# Mutating an antibody Fv against a bacterial DUF4248 protein

The target is a bacterial DUF4248 domain-containing protein, possibly a single domain of it. All structures and binding effects described here are computed, and none is measured.

Target: MKDEDKLKIEKKHAGGIYLSDLAQQYFPNSTSRSAVNQLHRWFLLNPQLTRRLQELYYRPRQRALTPLQYEAVIEFLGEPGC

Starting Fv: VH: QVQLQESGPGLVKPSETLSLTCTVSGFSDTDYADHWVRQAPGKGLEWLGVIPSEGDAFYNTPFTSRLTISVDTSKNQFSLKLSSVTAADTAVYYCARQHGMGFEHWGQGTLVTVSS VL: EIVLTQSPDFQSVTPKEKVTITCRASQSVVNQLHWYQQKPDQSPKLLIKHVSTLESGIPSRFSGSGSGTDFTLTINSLEAEDAATYYCQQTYDLPFTFGQGTKLEIK

A model of the two together, with the target as the first chain:
């Protein structure tokens, strides 16, 4: 594996949050899969957020959010309680 | 500034269909979600349903058989039809536009009275 | 359906005093709790979204707190113009619901 390929892999994972971890902060009594499904239903009810995520190249099967995608979710849905 | 205005008849006979239109102006967004909320005289707020700019409407459970919400994006309008009305449907009807999850913009409301 | 219960239903308050209105949810709504102000013969106005975020143009005397099932709207120093009915709203699950309202009047 060349250094440039390793750097691309590391950048792909750097600074992200797993979608399932964020979803369980909003739906703490749900399984990982159920929480992600519920979060996606909130996206359907929030067309501005959906558009913003599309502009940030979000894919529904994505396992981790980029920092910009995470910031967009927080902007429209608020910080989940901890 | 986004502005919403309800319009439609203020008086509707029992068993007929209540029909309202909300006209939205002062915006350029292509993606939005719009709501209908009503308030019976002296009572609290009751959520009726939502329609996203794309996709299907969602209705509050008691209204699923009588309520239709639709959007006409070419006219910047969305509408409400409530069939088989009774005196219990007498209320001020509001349209509202969502931003995030909050209802940031509201129309001024229109009183609809159901009476023979 | 998630029921929101506000307390008190009615409060008569002297200007400059601190006012606290509570909203209790029948199940956790996490952070999806919002507050509205409605003056007589006016539309509701969004004050606070997601528990504690003030809307633009809302005076800093308004604040929100809580999480899960128990939420509070606070007016730190009441002004005469704050006489209104206040509603909480949850957007955690469909159908969306409002509390029954809290009416504030000035003594």
């Amino acid at each position: 594996m060349k250094d440039e390929d390793k750097l691309k892999i590391e950048k792909k994972h750097a600074g992200g949050i797993y979608l399932s971890d964020l979803a369980q902060q909003y739906f703490p009594n749900s399984t990982s899969r159920s929480a992600v499904n519920q979060l996606h239903r909130w996206f359907l009810l929030n067309p501005q957020l959906t558009r913003r995520l599309q502009e940030l190249y979000y894919r529904p099967r994505q396992r981790a959010l980029t920092p910009l995608q995470y910031e967009a979710v927080i902007e429209f849905l608020g910080e989940p309680g901890c | 500034q986004v502005q919403l205005q309800e319009s439609g008849p203020g008086l509707v006979k029992p068993s007929e269909t209540l029909s309202l239109t909300c006209t939205v102006s002062g915006f350029s967004d292509t993606d939005y979600a719009d709501h209908w909320v009503r308030q019976a005289p002296g009572k609290g707020l009751e959520w009726l349903g939502v329609i996203p700019s794309e996709g299907d409407a969602f209705y509050n459970t008691p209204f699923t058989s009588r309520l239709t919400i639709s959007v006409d994006t070419s006219k910047n309008q969305f509408s409400l039809k409530l069939s088989s009305v009774t005196a219990a449907d007498t209320a001020v009807y509001y349209c509202a536009r969502q931003h995030g999850m909050g209802f940031e913009h509201w129309g001024q409301g229109t009183l609809v009275t159901v009476s023979s | 359906e998630i029921v929101l219960t506000q307390s008190p239903d009615f409060q008569s308050v002297t200007p400059k005093e601190k006012v606290t209105i509570t909203c209790r949810a029948s199940q956790s709504v996490v952070n999806q709790l919002h507050w509205y102000q409605q003056k007589p013969d006016q539309s509701p106005k969004l004050l606070i979204k997601h528990v504690s975020t003030l809307e633009s143009g809302i005076p800093s005397r308004f604040s929100g707190s809580g999480s899960g099932t128990d939420f509070t709207l606070t007016i730190n120093s009441l002004e005469a113009e704050d006489a209104a009915t206040y509603y909480c709203q949850q957007t955690y699950d469909l159908p969306f619901t409002f509390g029954q309202g809290t009416k504030l009047e000035i003594k």

Numbering is sequential along each chain. Antibody residues are marked heavy or light.

In the starting model, heavy Thr30 and Asp31 engage target Arg51, and heavy Ala33 rests on target Pro47. The heavy CDR3 loop hydrogen-bonds to target Leu45, Asn46 and Gln48. Light Asn31, Gln32 and His50 bond to the backbone within target Leu77 to Glu79. Light Tyr92 lies against target Phe27 and Trp42, and light Leu94 against target Leu45.

Each candidate is built on the incumbent, the best design so far.

## 1. Heavy D31T

Heavy D31T is predicted to impair binding, so the starting design stays. In heavy CDR1, Asp31 lies against target Pro47 and Arg51 and forms a salt bridge with the arginine. Threonine keeps both neighbours and adds target Thr50, but it has no charge. The salt bridge is probably worth more than the added contact.

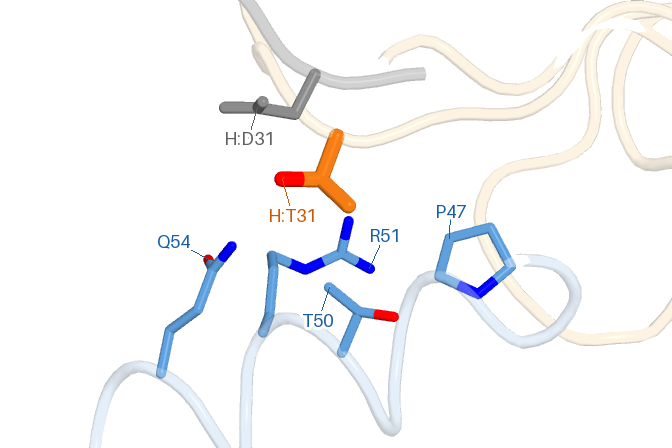
Heavy D31T near target Pro47, Thr50, Arg51 and Gln54, with the old binder laid onto the new pose, the old side chain gray, the new one orange and target residues blue. In every panel, a dashed line is a polar contact in that particular model; only those that persist from model to model count as bonds in the text.

## 2. Heavy G100E and M101W, light H50Y and Y92F

With heavy G100E and M101W plus light H50Y and Y92F, computed binding goes down sharply, and the set is dropped. In the incumbent, the heavy Gly100 backbone bonds to target Asn46, while heavy Met101 and light His50 meet target Leu77. Light Tyr92 bonds to the backbone of target Tyr26.

The candidate cannot be placed reliably, so its contacts are unknown. Three larger side chains may crowd the interface, and phenylalanine lacks tyrosine's hydroxyl, but no single mutation can be blamed.

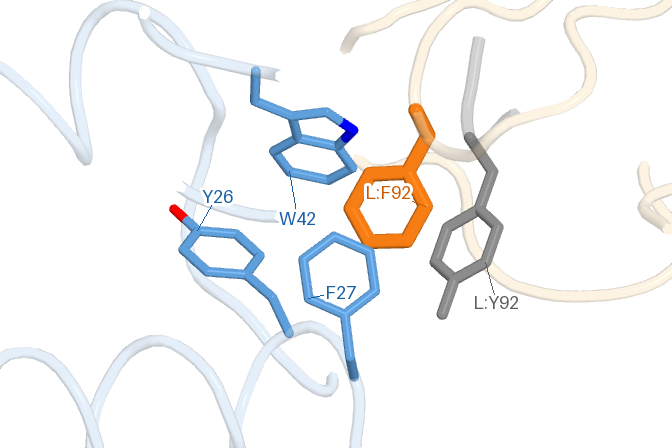
Light Y92F with target Tyr26, Phe27 and Trp42.

## 3. Light F96W

Light F96W is expected to enhance affinity and joins the incumbent. Either ring at this light CDR3 position only grazes target Leu45. Elsewhere, light His50 gains a hydrogen bond to the backbone of target Phe76, and light Val30 leaves target Tyr26. The larger ring may adjust how the loops sit, though its direct contacts do not explain the gain.

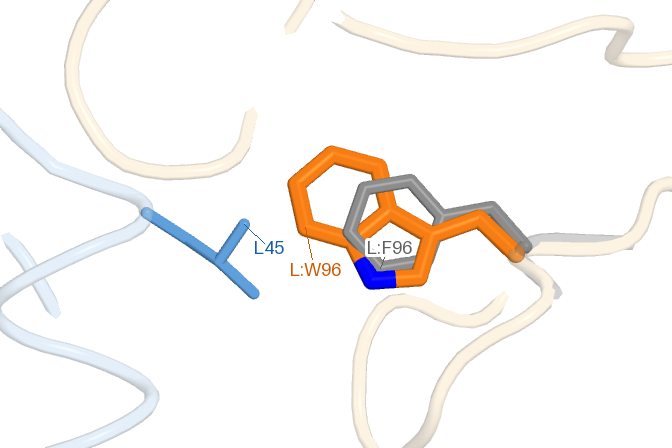
Light F96W beside target Leu45.

## 4. Light L94D

The modelled interface deteriorates greatly with light L94D, and leucine is retained. Aspartate gives up this light CDR3 position's contact with target Leu45 and forms a salt bridge with target Arg41. An ion pair has to repay the cost of removing water from its charges, and this one apparently cannot replace the hydrophobic contact.

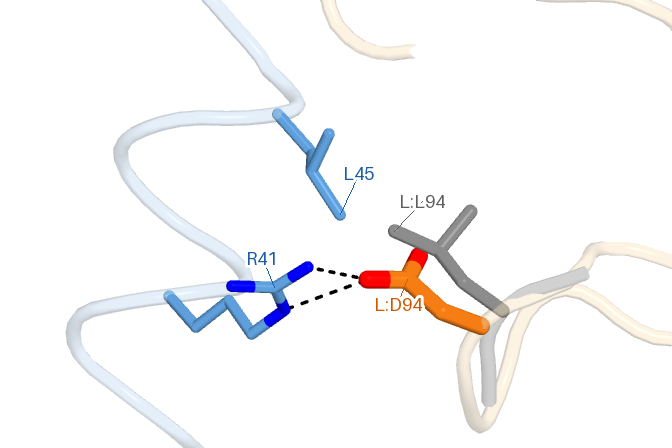
Light L94D with target Arg41 and Leu45.

## 5. Heavy D29E and D31L, light H50L and L94I

Combining heavy D29E and D31L with light H50L and L94I is expected to hurt, so none is kept. Heavy Glu29 preserves a salt bridge to target Arg51 but loses a hydrogen bond to target Gln48. Heavy Leu31 still touches that arginine without pairing with its charge. Light Leu50 loses histidine's bonds to the backbone of target Phe76 and Leu77.

Light Ile94 keeps target Leu45 and adds target Arg41, and some packing appears elsewhere, including heavy Val50 against target Leu45. The polar losses plausibly outweigh these gains, although the individual effects cannot be separated.

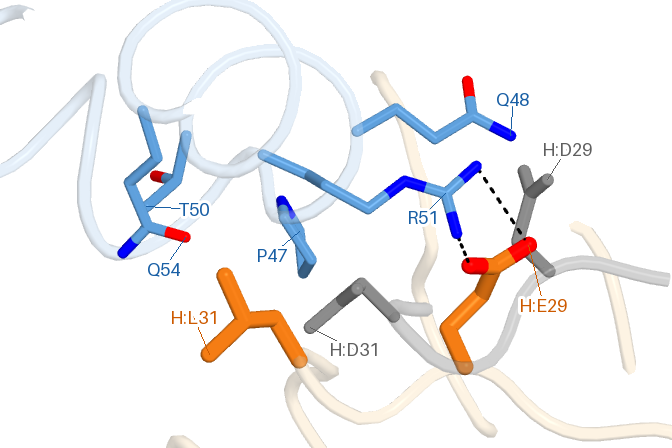
Heavy D31L and D29E with target Pro47, Gln48, Thr50, Arg51 and Gln54.

## 6. Heavy A33F

Heavy A33F is predicted to impair binding severely and is discarded. Alanine's methyl group in heavy CDR1 sits against target Pro47, whereas the phenylalanine candidate has no dependable pose. There is probably too little room for a ring.

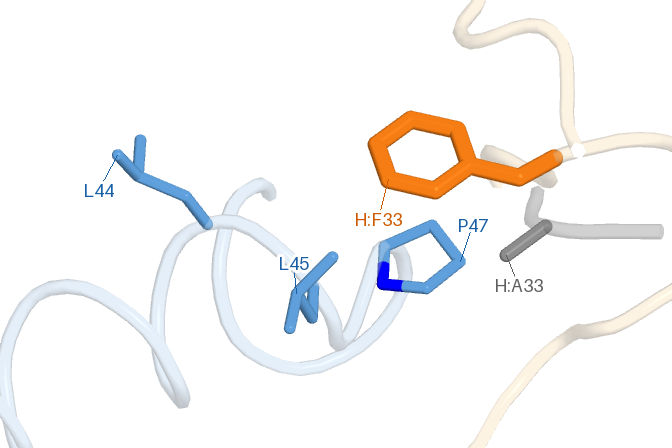
Heavy A33F with target Leu44, Leu45 and Pro47.

## 7. Heavy G55V

Computed binding goes up with heavy G55V, making this candidate the incumbent. Glycine at this heavy CDR2 position has no lasting contact with the target, while valine reaches target Leu44. Nearby, heavy Pro52 settles against target Leu45 and Pro47, although light His50 loses its bond to target Phe76. Fuller coverage of the hydrophobic patch is the likely benefit.

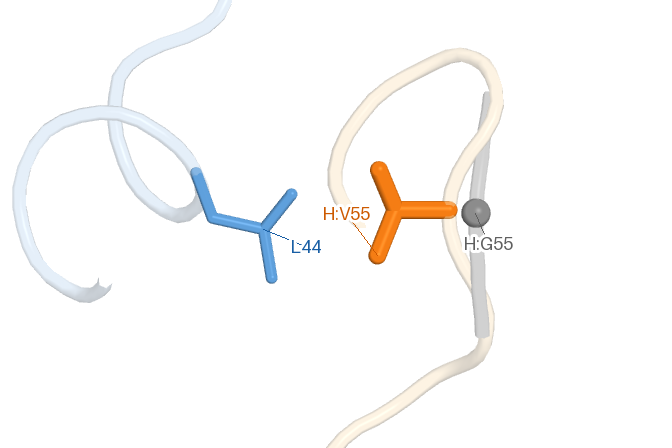
Heavy G55V beside target Leu44.

## 8. Heavy S28T, S53G, F58E and G102A

Heavy S28T, S53G, F58E and G102A together leave computed binding about level, and the incumbent stands. Glutamate removes the contact of heavy Phe58 with target Leu44 and Leu45. Heavy positions 28 and 102 still make no steady contact, and heavy position 53 still only brushes target Pro47. A new hydrogen bond between the backbones of heavy Met101 and target Phe76 may offset the lost packing.

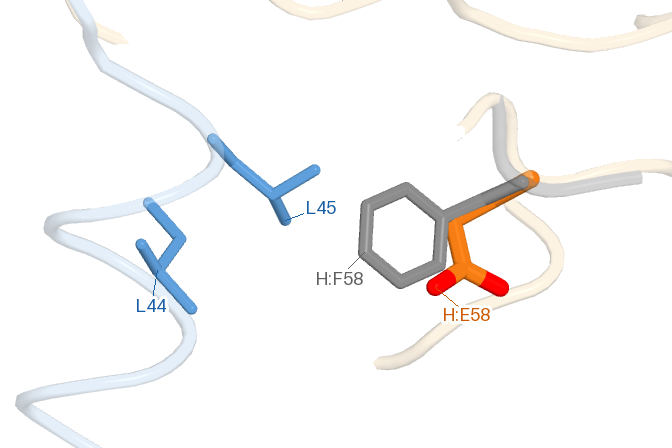
Heavy F58E with target Leu44 and Leu45.

## 9. Heavy Y32F

Heavy Y32F makes little difference to predicted affinity and is not adopted. The tyrosine skims target Pro47, whereas phenylalanine leans on target Gln48. Meanwhile, light Tyr92 loses its bond to the backbone of target Tyr26, so gain and loss may cancel.

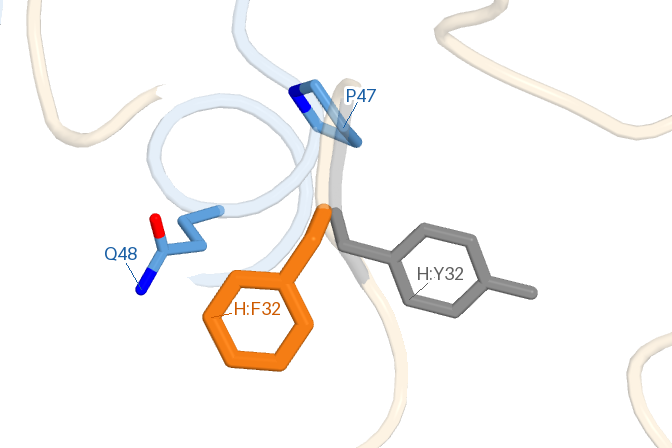
Heavy Y32F with target Pro47 and Gln48.

## 10. Light L94Y

Light L94Y is expected to reduce affinity substantially, so leucine stays. Tyrosine still meets target Leu45, but heavy Pro52 loses contact with that residue, and the light Tyr92 backbone loses its bond to target Trp42. The bulkier ring seems to disturb its neighbours. Taken with the aspartate result, this suggests that both size and hydrophobicity matter here.

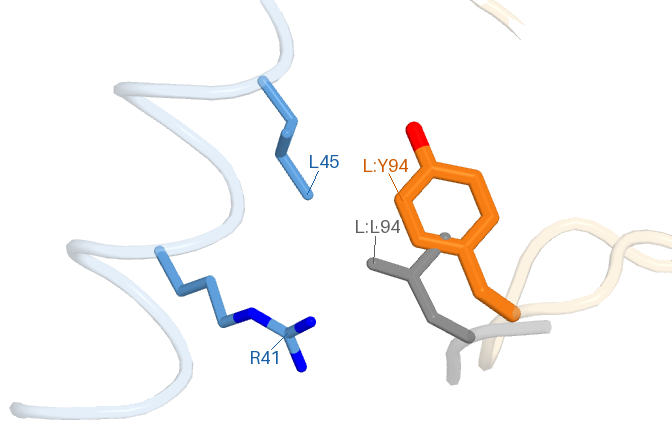
Light L94Y with target Arg41 and Leu45.

## 11. Heavy A33S

Modelled binding holds steady with heavy A33S, and the incumbent is unchanged. Serine trades alanine's contact with target Pro47 for a hydrogen bond to the backbone of target Leu45. The exchange looks even, consistent with a site that accepts small side chains.

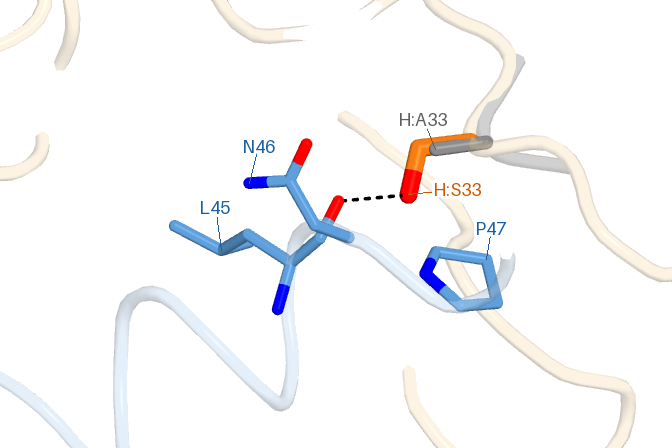
Heavy A33S with target Leu45, Asn46 and Pro47.

## 12. Heavy A33S, S53A, G100S and G102A

With heavy A33S, S53A, G100S and G102A, the modelled interface improves, and all four pass into the incumbent. Heavy Ser33 again bonds to the backbone of target Leu45. Heavy Ala53 rests on target Pro47, which serine only grazed. In heavy CDR3, Ser100 turns a glancing contact with target Phe76 into packing and a hydrogen bond to its backbone. Heavy Ala102, like the glycine before it, has no steady target contact.

Elsewhere, heavy Pro52 leaves target Pro47, and light Val30 leaves target Pro28. Because heavy A33S alone is neutral, the gain probably involves the other mutations or their combination, but none is isolated.

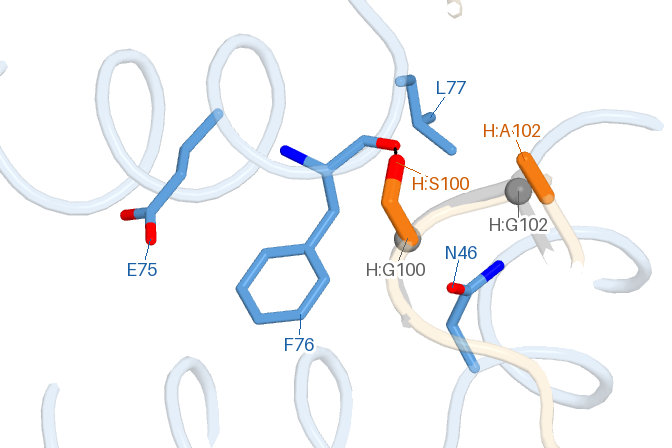
Heavy G100S and G102A with target Asn46, Glu75, Phe76 and Leu77.

## 13. Heavy S28T

Heavy S28T is expected neither to help nor to hurt, and is left out. Neither side chain at this heavy CDR1 position engages the target consistently, so the extra methyl group presumably has nothing to act on.

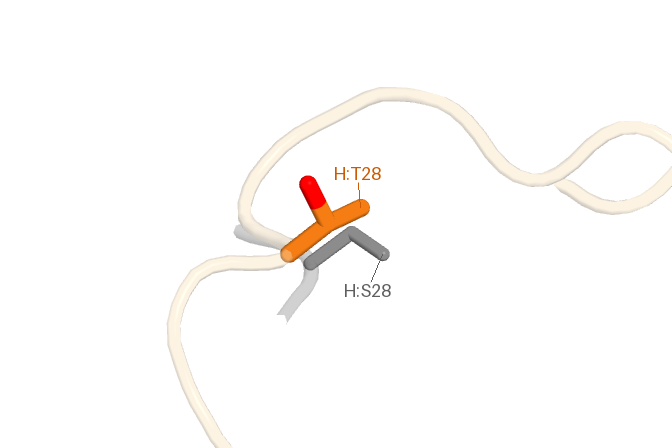
Heavy S28T, with no target residue close enough to draw.

## 14. Light N31L

Predicted binding is about the same after light N31L, so asparagine remains. In light CDR1, Asn31 bonds to the backbone of target Leu77, Gly78 and Glu79. Leucine loses those bonds and only brushes target Glu79 to Gly81, while light Val30 regains target Pro28. That packing may compensate, or the bonds may contribute less than they appear to.

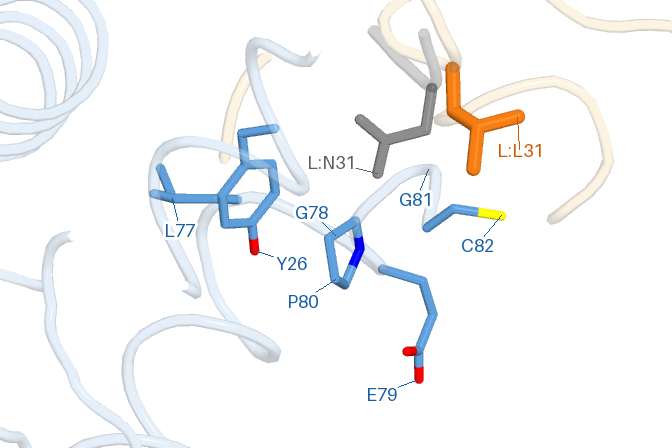
Light N31L with target Tyr26 and Leu77 through Cys82.

## 15. Light Q32L

Light Q32L sends computed binding far down and is rejected. Both side chains lie against target Trp42, but only glutamine bonds to the backbone of target Leu77. Neighbouring light Asn31 also loses its bond to that backbone. The glutamine amide probably anchors this part of light CDR1 in a way that a nonpolar group of similar size cannot.

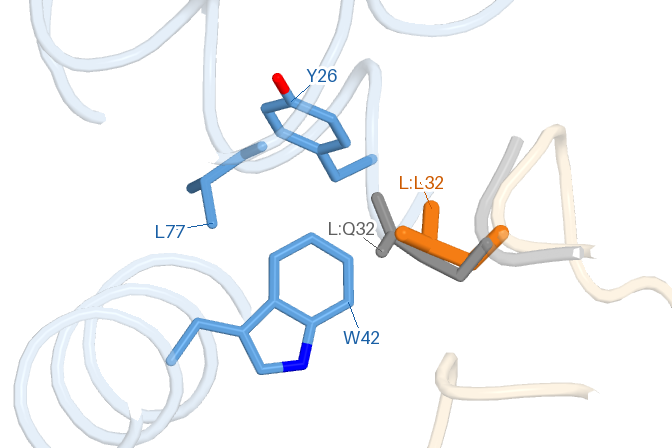
Light Q32L with target Tyr26, Trp42 and Leu77.

## 16. Light N31S

Light N31S is expected to reduce affinity, and the incumbent holds. Serine keeps the bond to the backbone of target Glu79 but loses those to target Leu77 and Gly78. Lost bonds alone cannot explain this, since leucine gives them all up without penalty. Side-chain size may matter, as serine fills less space than either asparagine or leucine.

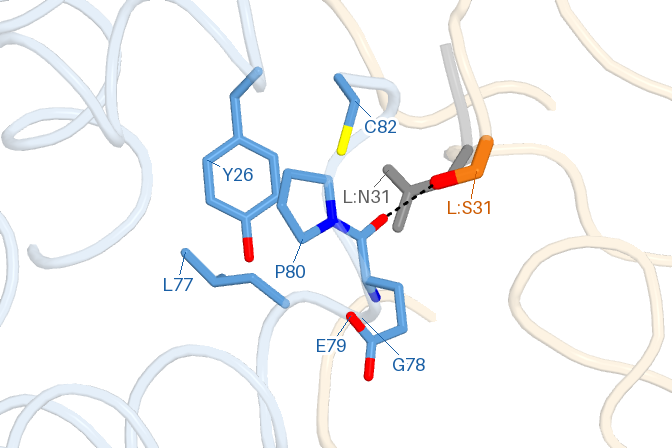
Light N31S with target Tyr26, Leu77, Gly78, Glu79, Pro80 and Cys82.

## The final design

Candidate 12 is the best overall, with predicted binding far better than the start and a confidently modelled interface. It carries light F96W and heavy A33S, S53A, G55V, G100S and G102A.

Final Fv: VH: QVQLQESGPGLVKPSETLSLTCTVSGFSDTDYSDHWVRQAPGKGLEWLGVIPAEVDAFYNTPFTSRLTISVDTSKNQFSLKLSSVTAADTAVYYCARQHSMAFEHWGQGTLVTVSS VL: EIVLTQSPDFQSVTPKEKVTITCRASQSVVNQLHWYQQKPDQSPKLLIKHVSTLESGIPSRFSGSGSGTDFTLTINSLEAEDAATYYCQQTYDLPWTFGQGTKLEIK

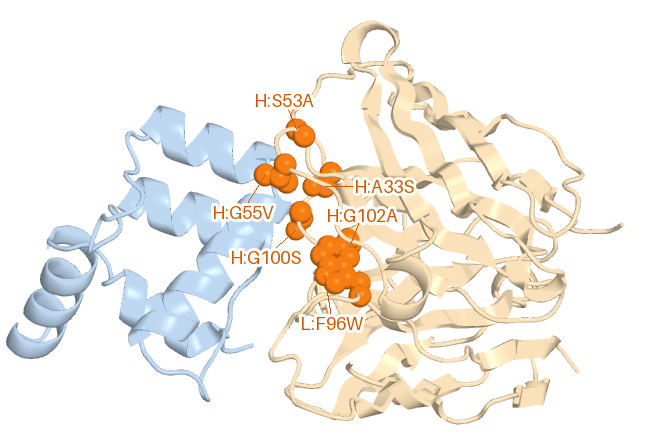
The final complex, with the target pale blue, the binder pale orange and side chains that differ from the start as orange spheres.

## What this target wants from a binder

The predictions favor nonpolar cover of fitting size over target Leu44, Leu45 and Pro47. Heavy Pro52, Ala53, Val55 and Phe58 supply it, with the clearest evidence for valine. Beside this patch, they prefer tryptophan to phenylalanine at light 96, leucine at light 94, and a small alanine or serine at heavy 33.

Along the backbone of target Phe76 to Glu79, they favor hydrogen-bonding side chains, most clearly light Gln32, accompanied by light His50 and heavy Ser100. Light 31 accepts asparagine or leucine. Target Arg51 is best matched by a negative charge at heavy 31. Light Tyr92 and heavy Met101 cover target Trp42, though neither is tested alone.

The predictions argue against a bulky ring at heavy 33, aspartate or tyrosine at light 94, serine at light 31, and removing the charge of heavy Asp31 or the amide of light Gln32.